Scientist: Our target is large ribosomal subunit protein uL11, with this sequence: WPPQLYLRCTGGEVGATSALAPKIGPLGLSPKKVGDDIAKATGDWKGLRITVKLTIQNRQAQIEVVPSASALIIKALKEPPRDRKKQKNIKHSGNITFDEIVNIARQMRHRSLARELSGTIKEILGTAQSVGCNVDGRHPHDIIDDINSGAVECPA

The starting design is an 83-residue minibinder: GSREELERAKELLRRNITSEEVNDLLGYVASAEDEDVEELLRFARSIIEESRNRRVREAAKLAMRRIIFHLPQFREEFEEAAR

In silico complex, binder last:
């Protein structure tokens, strides 16, 4: 089975070869070429911290973007990339719809250990709270409470 | 992700971390380096294996499940403990 390696990077940036070299050099890959390929593959995610998955076969790397829940939420907010002067989380003050939350949950369902989609939806709402955005104009924890009480019915 | 934030995250895990605190922890994890996240996950696993307080163990599992959902590169190593 082909070796797989996950790397975190900022989308659209040419990766620092010094950060890549220890991870991919022993696998017989050029850090410069892989870094350039990652920058090309992550262009749609410019400025966001994202994960890429490298599948290595025949001394070649296939690159797949593995967006985090936070990256999907931030992209749905349609905000420009934020300044990273500090190591802290960037807070986003925007709003997304509950339907967008459900769509993100469906995209990520296979990654969730939740038994039902409603559990995955709550995981995405928790991430929205961490990002700092509202959902349908409400604080995400209020929607989580309504799901738990049955006041909001989640699709299957 | 500073070293101070990592130690604060560990301290939250030592005491019955709340769901709101797990959400705050995810903010740290989103920006932290993989090496620091791995250290945090290993610490959470040690709590799950060693703590005598069931509530603390279950809260650490919740935190771990949320982290590996966010960062799937850690799922294979930590999924068993998070279950």
């Amino acid at each position: 089975w082909p070796p797989q390696l996950y790397l975190r990077c900022t989308g659209g940036e040419v990766g620092a070869t010094s950060a890549l070299a220890p991870k991919i050099g022993p696998l017989g890959l050029s850090p410069k070429k892989v870094g350039d390929d990652i920058a090309k593959a992550t262009g749609d995610w410019k400025g966001l911290r994202i994960t890429v998955k490298l599948t290595i076969q025949n001394r070649q790397a296939q690159i797949e973007v593995v967006p985090s829940a936070s990256a999907l939420i931030i992209k749905a907010l349609k905000e420009p990339p934020r300044d990273r002067k500090k190591q802290k989380n960037i807070k986003h003050s925007g709003n997304i719809t509950f339907d967008e939350i459900v769509n993100i949950a469906r995209q990520m369902r296979h990654r969730s250990l939740a038994r039902e989609l409603s559990g995955t939806i709550k995981e995405i709402l928790g991430t929205a709270q961490s990002v700092g955005c509202n959902v349908d104009g409400r604080h995400p924890h209020d929607i989580i409470d309504d799901i738990n009480s049955g006041a909001v019915e989640c699709p299957a | 992700g500073s070293r101070e934030e990592l130690e604060r995250a560990k301290e939250l895990l030592r005491r019955n971390i709340t769901s709101e605190e797990v959400n705050d922890l995810l903010g740290y994890v989103a920006s932290a380096e993989d090496e620091d996240v791995e250290e945090l996950l290993r610490f959470a696993r040690s709590i799950i294996e060693e703590s005598r307080n069931r509530r603390v163990r279950e809260a650490a599992k919740l935190a771990m499940r949320r982290i590996i959902f966010h960062l799937p590169q850690f799922r294979e190593e930590f999924e068993e403990a998070a279950r």

Where do they meet?

Colleague: The complexes are computer models, and every binding outcome is a prediction drawn from them, not a measurement. The binder's Phe69, on helix 4, sits among target residues including Met108 and Ile124. The target's Arg8 forms a salt bridge with binder Asp34 and hydrogen bonds with the backbone around the end of binder helix 2. That helix also reaches the target's Gly126 and Gln129, while binder helix 5 touches the target's Tyr6 and Leu113.

Scientist: Each round makes swaps in the best binder so far, the template. The first is Gln73 to Glu, on helix 5, where the glutamine rests against target Tyr6. Does it cost us any binding?

Colleague: Yes, binding is predicted to drop, and the template stays. The variant has no reliable placement on the target, so why the added charge hurts is unclear.

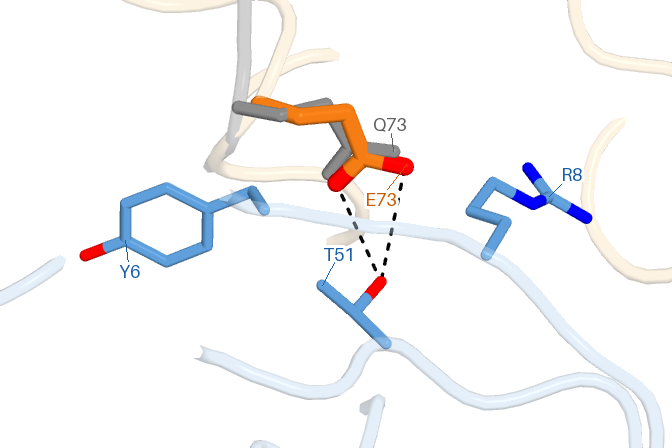
Gln73 to Glu near target Tyr6, Arg8 and Thr51, with the old side chain gray, the new one orange and target residues blue. Each close-up shows one of several predicted models, with close polar atoms joined by dashes; a bond that most other predictions lack is treated as absent in the text.

Scientist: Next come Phe69 to Tyr and Glu79 to Leu. Phe69 nestles among target Met108, Arg111, Ser112, Thr120, Glu123 and Ile124, and Glu79, on helix 5, meets target Leu113. Which binds more strongly, variant or template?

Colleague: The template, by prediction. The variant's position is uncertain. A hydroxyl may be hard to accommodate in that partly greasy pocket, but either swap could be responsible.

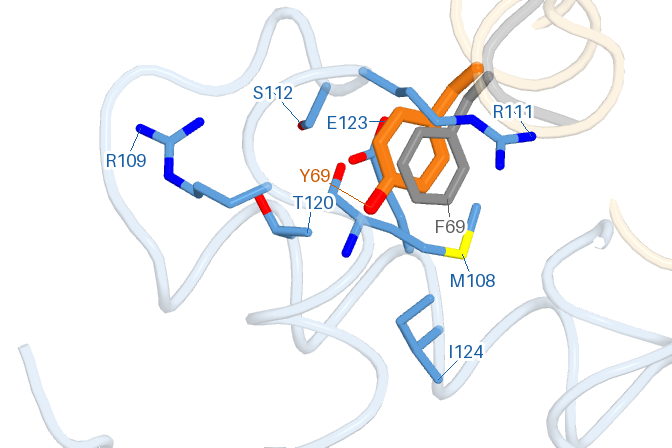
Phe69 to Tyr, laid onto the earlier design's pose, among target Met108, Arg111, Glu123 and Ile124.

Scientist: Take Gly27 to Val with Leu71 to Phe. Gly27, on helix 2, grazes target Asn89, and Leu71, in a loop, leans on target Arg8. How would you characterise the impact on the bound state?

Colleague: It is destabilised in the model, and no dependable arrangement emerges. Both swaps add bulk, so crowding is plausible at either position.

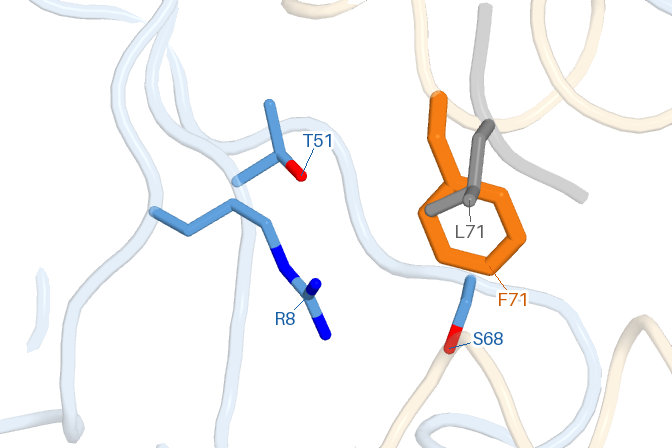
Leu71 to Phe beside target Arg8, Thr51 and Ser68.

Scientist: Suppose the template acquires Glu20 to Arg and His70 to Glu. Glu20, on helix 2, hydrogen bonds to target Gln129, while His70, on helix 4, only brushes target Ser68, Ala69, Ser70 and Arg111. Which way would binding move?

Colleague: Sharply upward, the prediction says, and both swaps enter the template. Arg20 lies against target His141. Glu70 hydrogen bonds to target Ser68 and Ser70 and to the backbone of Ala69 and Ser70. The binder's Ser31 backbone also gains a bond to target Arg49. A carboxylate is well suited to accepting bonds from hydroxyls and backbone amides, which probably helps, though this round cannot divide the credit.

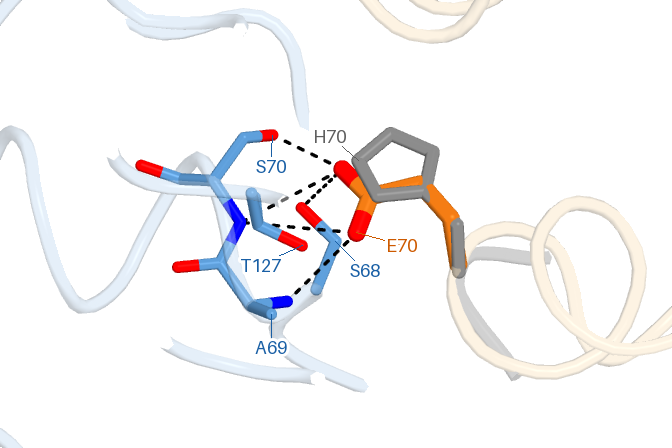
His70 to Glu with target Ser68, Ala69, Ser70 and Thr127.

Scientist: Now Asp24 to Pro and Glu70 to Val. Asp24, on helix 2, skims target Gln129, and Glu70 holds those bonds around the target's serines. Would this variant bind less well?

Colleague: Yes, it is predicted to bind far less well, with no trustworthy placement. Valine's side chain cannot hydrogen bond, and proline can distort a helix, so both may contribute.

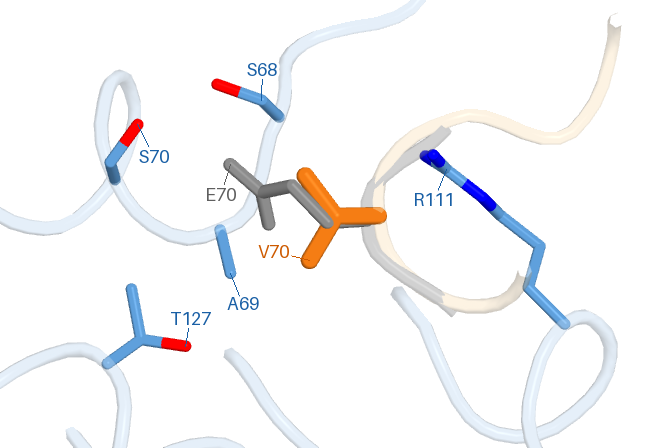
Glu70 to Val near target Ser68, Ala69 and Ser70.

Scientist: What about Arg20 to Lys with Arg75 to Lys? Arg20 contacts target His141, and Arg75, on helix 5, lightly touches target Arg111 and Leu113. Is there a cost?

Colleague: No, predicted binding holds about level, and the template keeps its arginines. Lys20 just reaches target Gln129, and Lys75 grazes target His110, Arg111 and Leu113. Both swaps preserve charge, and Arg20's contact with the histidine seems dispensable.

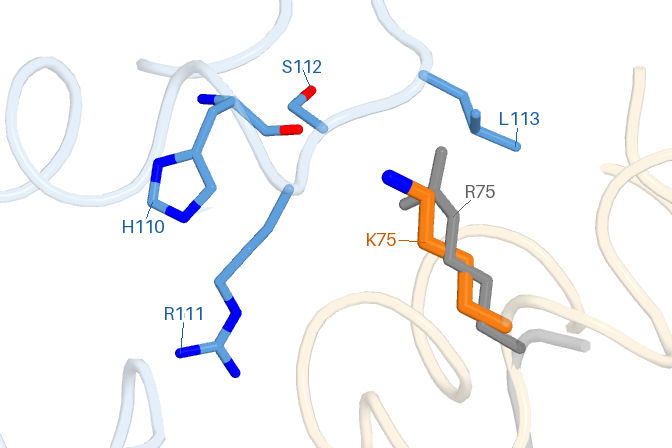
Arg75 to Lys alongside target His110, Arg111 and Leu113.

Scientist: Rank Phe69 to Lys against the template. The ring occupies the pocket by target Met108 and Ile124.

Colleague: The template is predicted to be far stronger. The variant cannot be placed with confidence. A flexible, charged chain probably replaces the ring's packing poorly and is costly to bury.

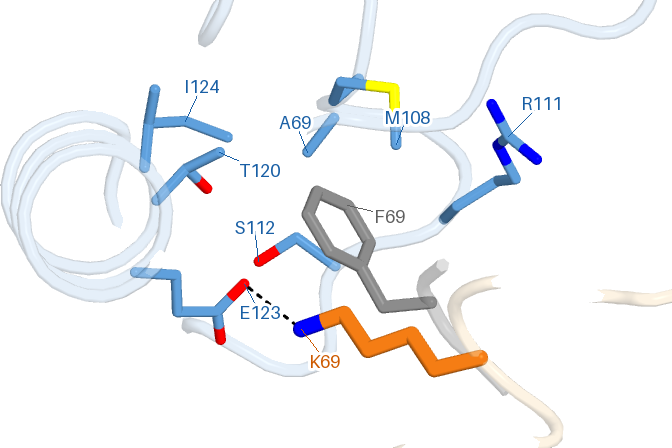
Phe69 to Lys among target Met108, Arg111, Glu123 and Ile124.

Scientist: This round pairs Gly27 to Glu with Leu71 to Asp. Gly27 now skims target Ser130, and Leu71 rests on target Arg8. What happens to the bound state?

Colleague: It is greatly destabilised in the model. Asp71 stays against target Arg8, adding a salt bridge to it and a hydrogen bond to target Thr51, while Glu27 finds no steady partner. Contacts shift elsewhere, with binder Arg65 leaving target Leu113. Stripping water from the new acids may cost more than their bonds repay, but neither swap is tested alone.

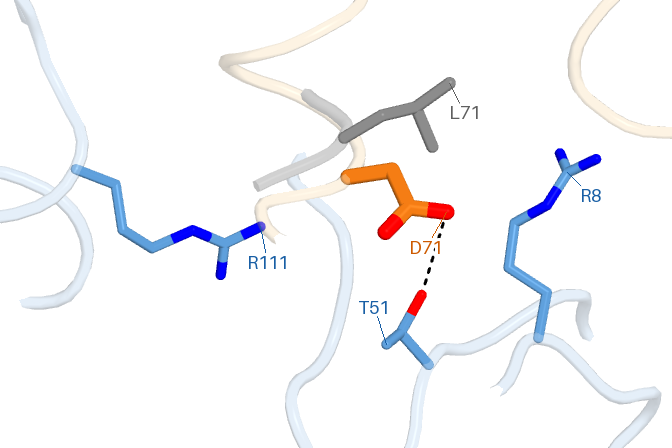
Leu71 to Asp with target Arg8, Thr51 and Arg111.

Scientist: If the template takes just Leu71 to Ile, at that same contact with target Arg8, where does binding go?

Colleague: Upward, by prediction, so Ile71 joins the template. It still lies against target Arg8. Binder Ser19 gains a hydrogen bond to target His141, while binder Ser31 loses its bond to target Arg49. Branching nearer the backbone may settle the loop while keeping it compact and nonpolar, though the contacts give no clear explanation.

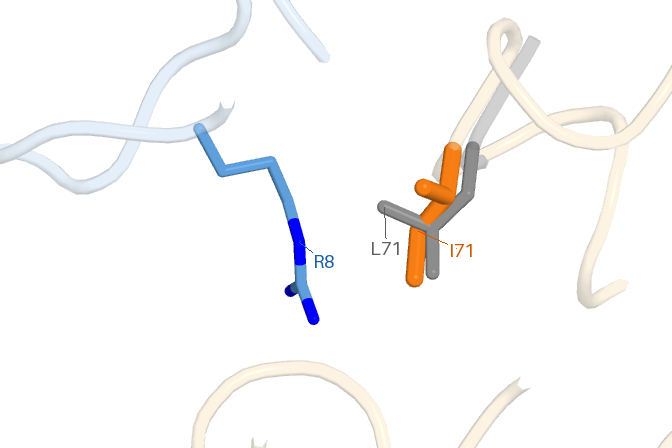
Leu71 to Ile beside target Arg8.

Scientist: Consider Asn23 to His with Glu70 to His. Asn23, on helix 2, sits against target Gly126 and hydrogen bonds to target Gln129. Glu70 bonds to the target's Ser68 to Ser70 stretch. Would binding be weaker?

Colleague: Yes, it is expected to be much weaker. His23 touches target Gly126, Gln129 and His141 without the hydrogen bond, and His70 merely brushes target Ser68, Ser70 and Thr127. Binder Arg66 also lets go of target Glu123 and Gly126. Losing the carboxylate's bonds is a likely cause, although His23 may share the blame.

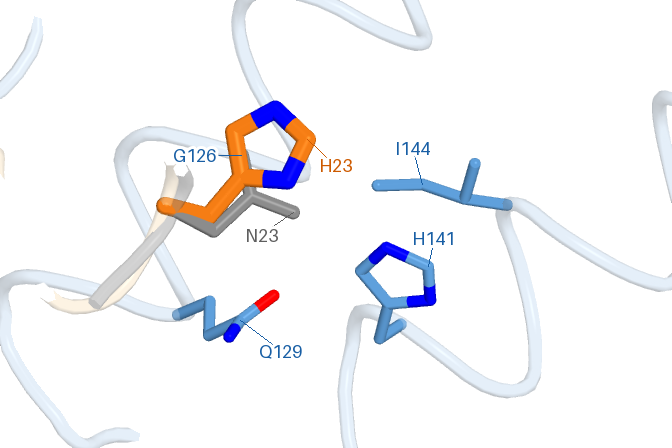
Asn23 to His near target Gly126, Gln129 and His141.

Scientist: Does Arg65 to Trp cost anything? The arginine, on helix 4, leans on target Leu113.

Colleague: Yes, computed binding falls, even though Trp65 spreads across target Ser112, Leu113 and Glu123. Perhaps a positive charge near that glutamate is worth more than a broader contact.

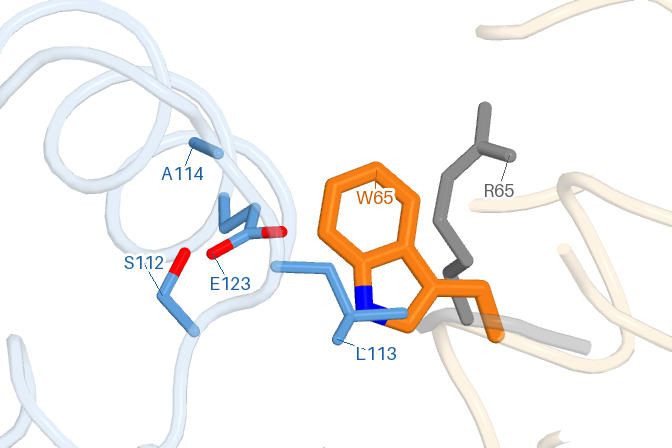
Arg65 to Trp with target Ser112, Leu113 and Glu123.

Scientist: How does Asp24 to Pro with Glu33 to Lys rank against the template? Asp24 now hydrogen bonds to target Gln129, and Glu33, in a loop, grazes target Arg8.

Colleague: The template binds more strongly in the prediction. Pro24 has no lasting contact, and Lys33 still only grazes that arginine. Binder Ser19 and Arg20 lose bonds to target His141 and Gln129, respectively. That would fit proline disturbing helix 2, without ruling out an effect of the lysine.

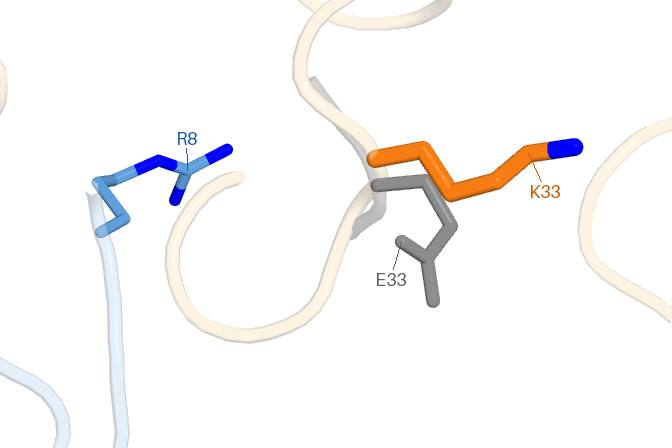
Glu33 to Lys near target Arg8.

Scientist: How does Ala30 to Ile affect the bound state? The alanine, on helix 2, bonds to target Arg8 through its backbone.

Colleague: The modelled complex is stabilised, and Ile30 enters the template. It keeps the backbone bond and adds packing against target Ser70. Binder Leu26 and Asn23 gain contacts with target Ser130, though binder Gly27 loses its bond there. The larger side chain probably fills space that alanine leaves open.

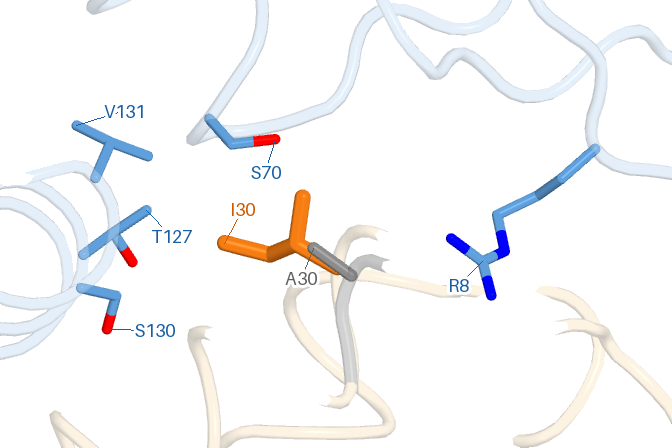
Ala30 to Ile among target Arg8, Ser70, Ser130 and Val131.

Scientist: Imagine Asp34 to Tyr, on helix 3. The aspartate holds target Arg8 by a salt bridge, packing and a hydrogen bond to its backbone. Which way would binding move?

Colleague: Downward, the model suggests. Tyr34 lies against target Leu7 and Arg8 and hydrogen bonds to target Thr51, but these apparently do not make up for the lost charge pair and backbone bond.

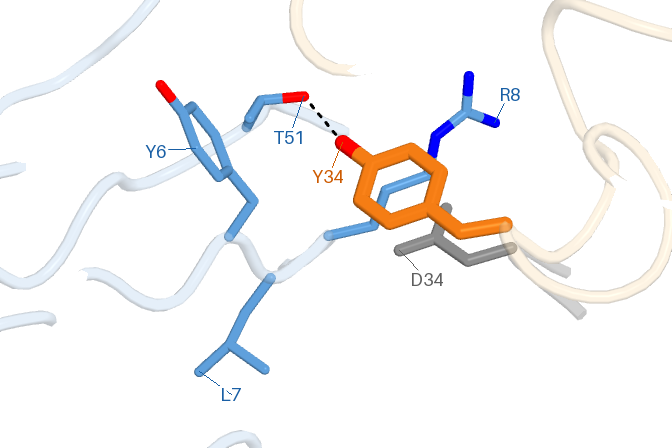
Asp34 to Tyr with target Leu7, Arg8 and Thr51.

Scientist: Would Glu70 to Asn bind less well than the template? Glu70 still bonds to target Ser68, Ala69 and Ser70.

Colleague: Yes, far less well by prediction. Asn70 bonds to target Thr127 instead. This swap comes alone, so it shows that Glu70 itself matters, probably because that site needs both its reach and its charge.

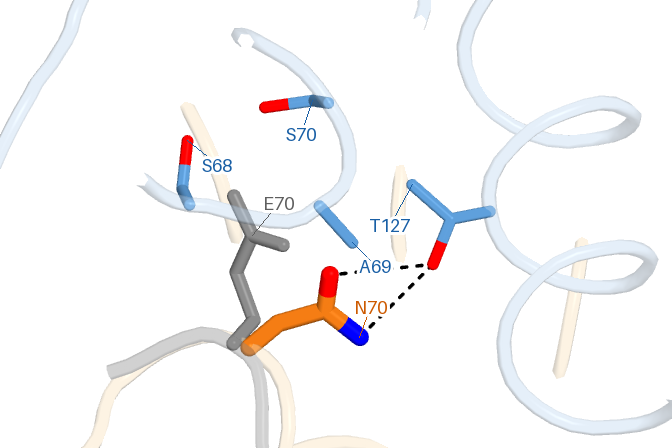
Glu70 to Asn beside target Ser68, Ala69, Ser70 and Thr127.

Scientist: Do Glu33 to Ile and Asp34 to Lys cost us binding? Glu33 lightly touches target Arg8 and Arg49, and Asp34 pairs with that same Arg8.

Colleague: Yes, the predicted loss is large. Ile33 only skims target Arg49, Lys34 has no stable contact, and binder Ala32 loses its backbone bond to target Arg8. Placing a positive charge beside that arginine is the likelier problem, though the swaps are not separated.

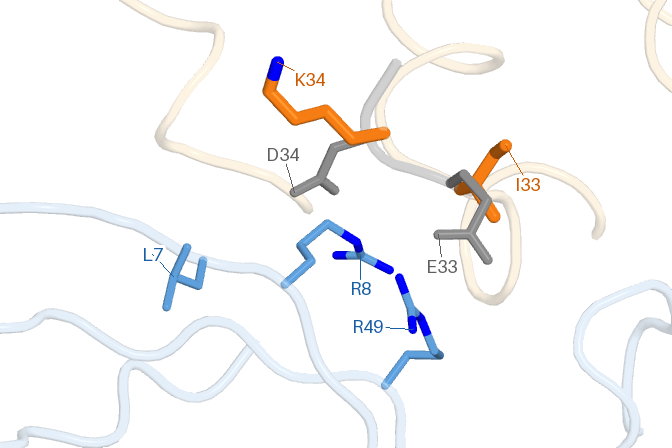
Asp34 to Lys and Glu33 to Ile near target Leu7, Arg8 and Arg49.

Scientist: Rank Arg65 to Asp against the template, whose arginine rests on target Leu113.

Colleague: The template is expected to bind more strongly. Asp65 sits close to target Glu123, where like charges probably repel. As with tryptophan, the positive charge is gone.

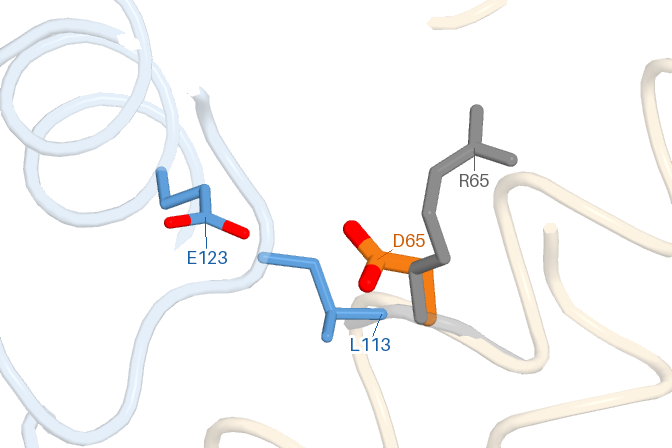
Arg65 to Asp with target Leu113 and Glu123.

Scientist: Which design comes out best overall?

Colleague: The one carrying Glu20 to Arg, Ala30 to Ile, His70 to Glu and Leu71 to Ile. Its interface is modelled with confidence, and it is predicted to bind far better than the start: GSREELERAKELLRRNITSREVNDLLGYVISAEDEDVEELLRFARSIIEESRNRRVREAAKLAMRRIIFEIPQFREEFEEAAR

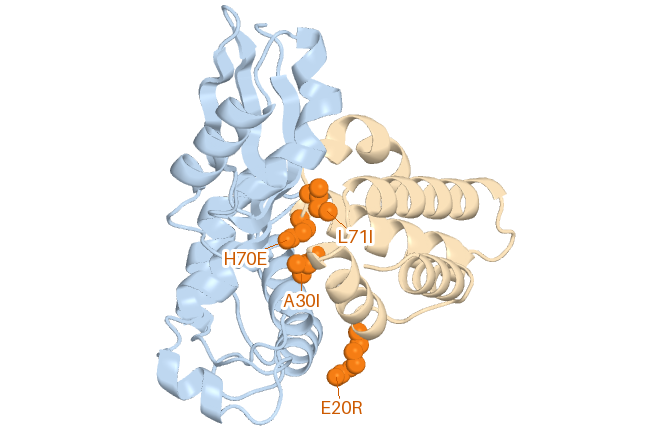
The whole final complex, with the target pale blue, the binder pale orange and side chains that differ from the start as orange spheres.

Scientist: So what does this target want from a binder?

Colleague: The predictions favor three anchors on the binder: Glu70 to accept hydrogen bonds from the target's Ser68 to Ser70 stretch, Phe69 as a nonpolar ring by target Met108 and Ile124, and Asp34 as an acid facing target Arg8. Around them, they favor isoleucine at binder positions 30 and 71, against target Ser70 and Arg8, and arginine at 65 near target Leu113 and Glu123. Binder positions 20 and 75 tolerate lysine in place of arginine.

They disfavor removing either anchoring acid, or putting lysine at 69 or aspartate at 65. Proline at 24, larger residues at 27, and a ring or acid at 71 also look unhelpful, though that evidence comes only from paired swaps. Extra contact from a big aromatic at 34 or 65 is not predicted to repay the loss of the charged residue it replaces.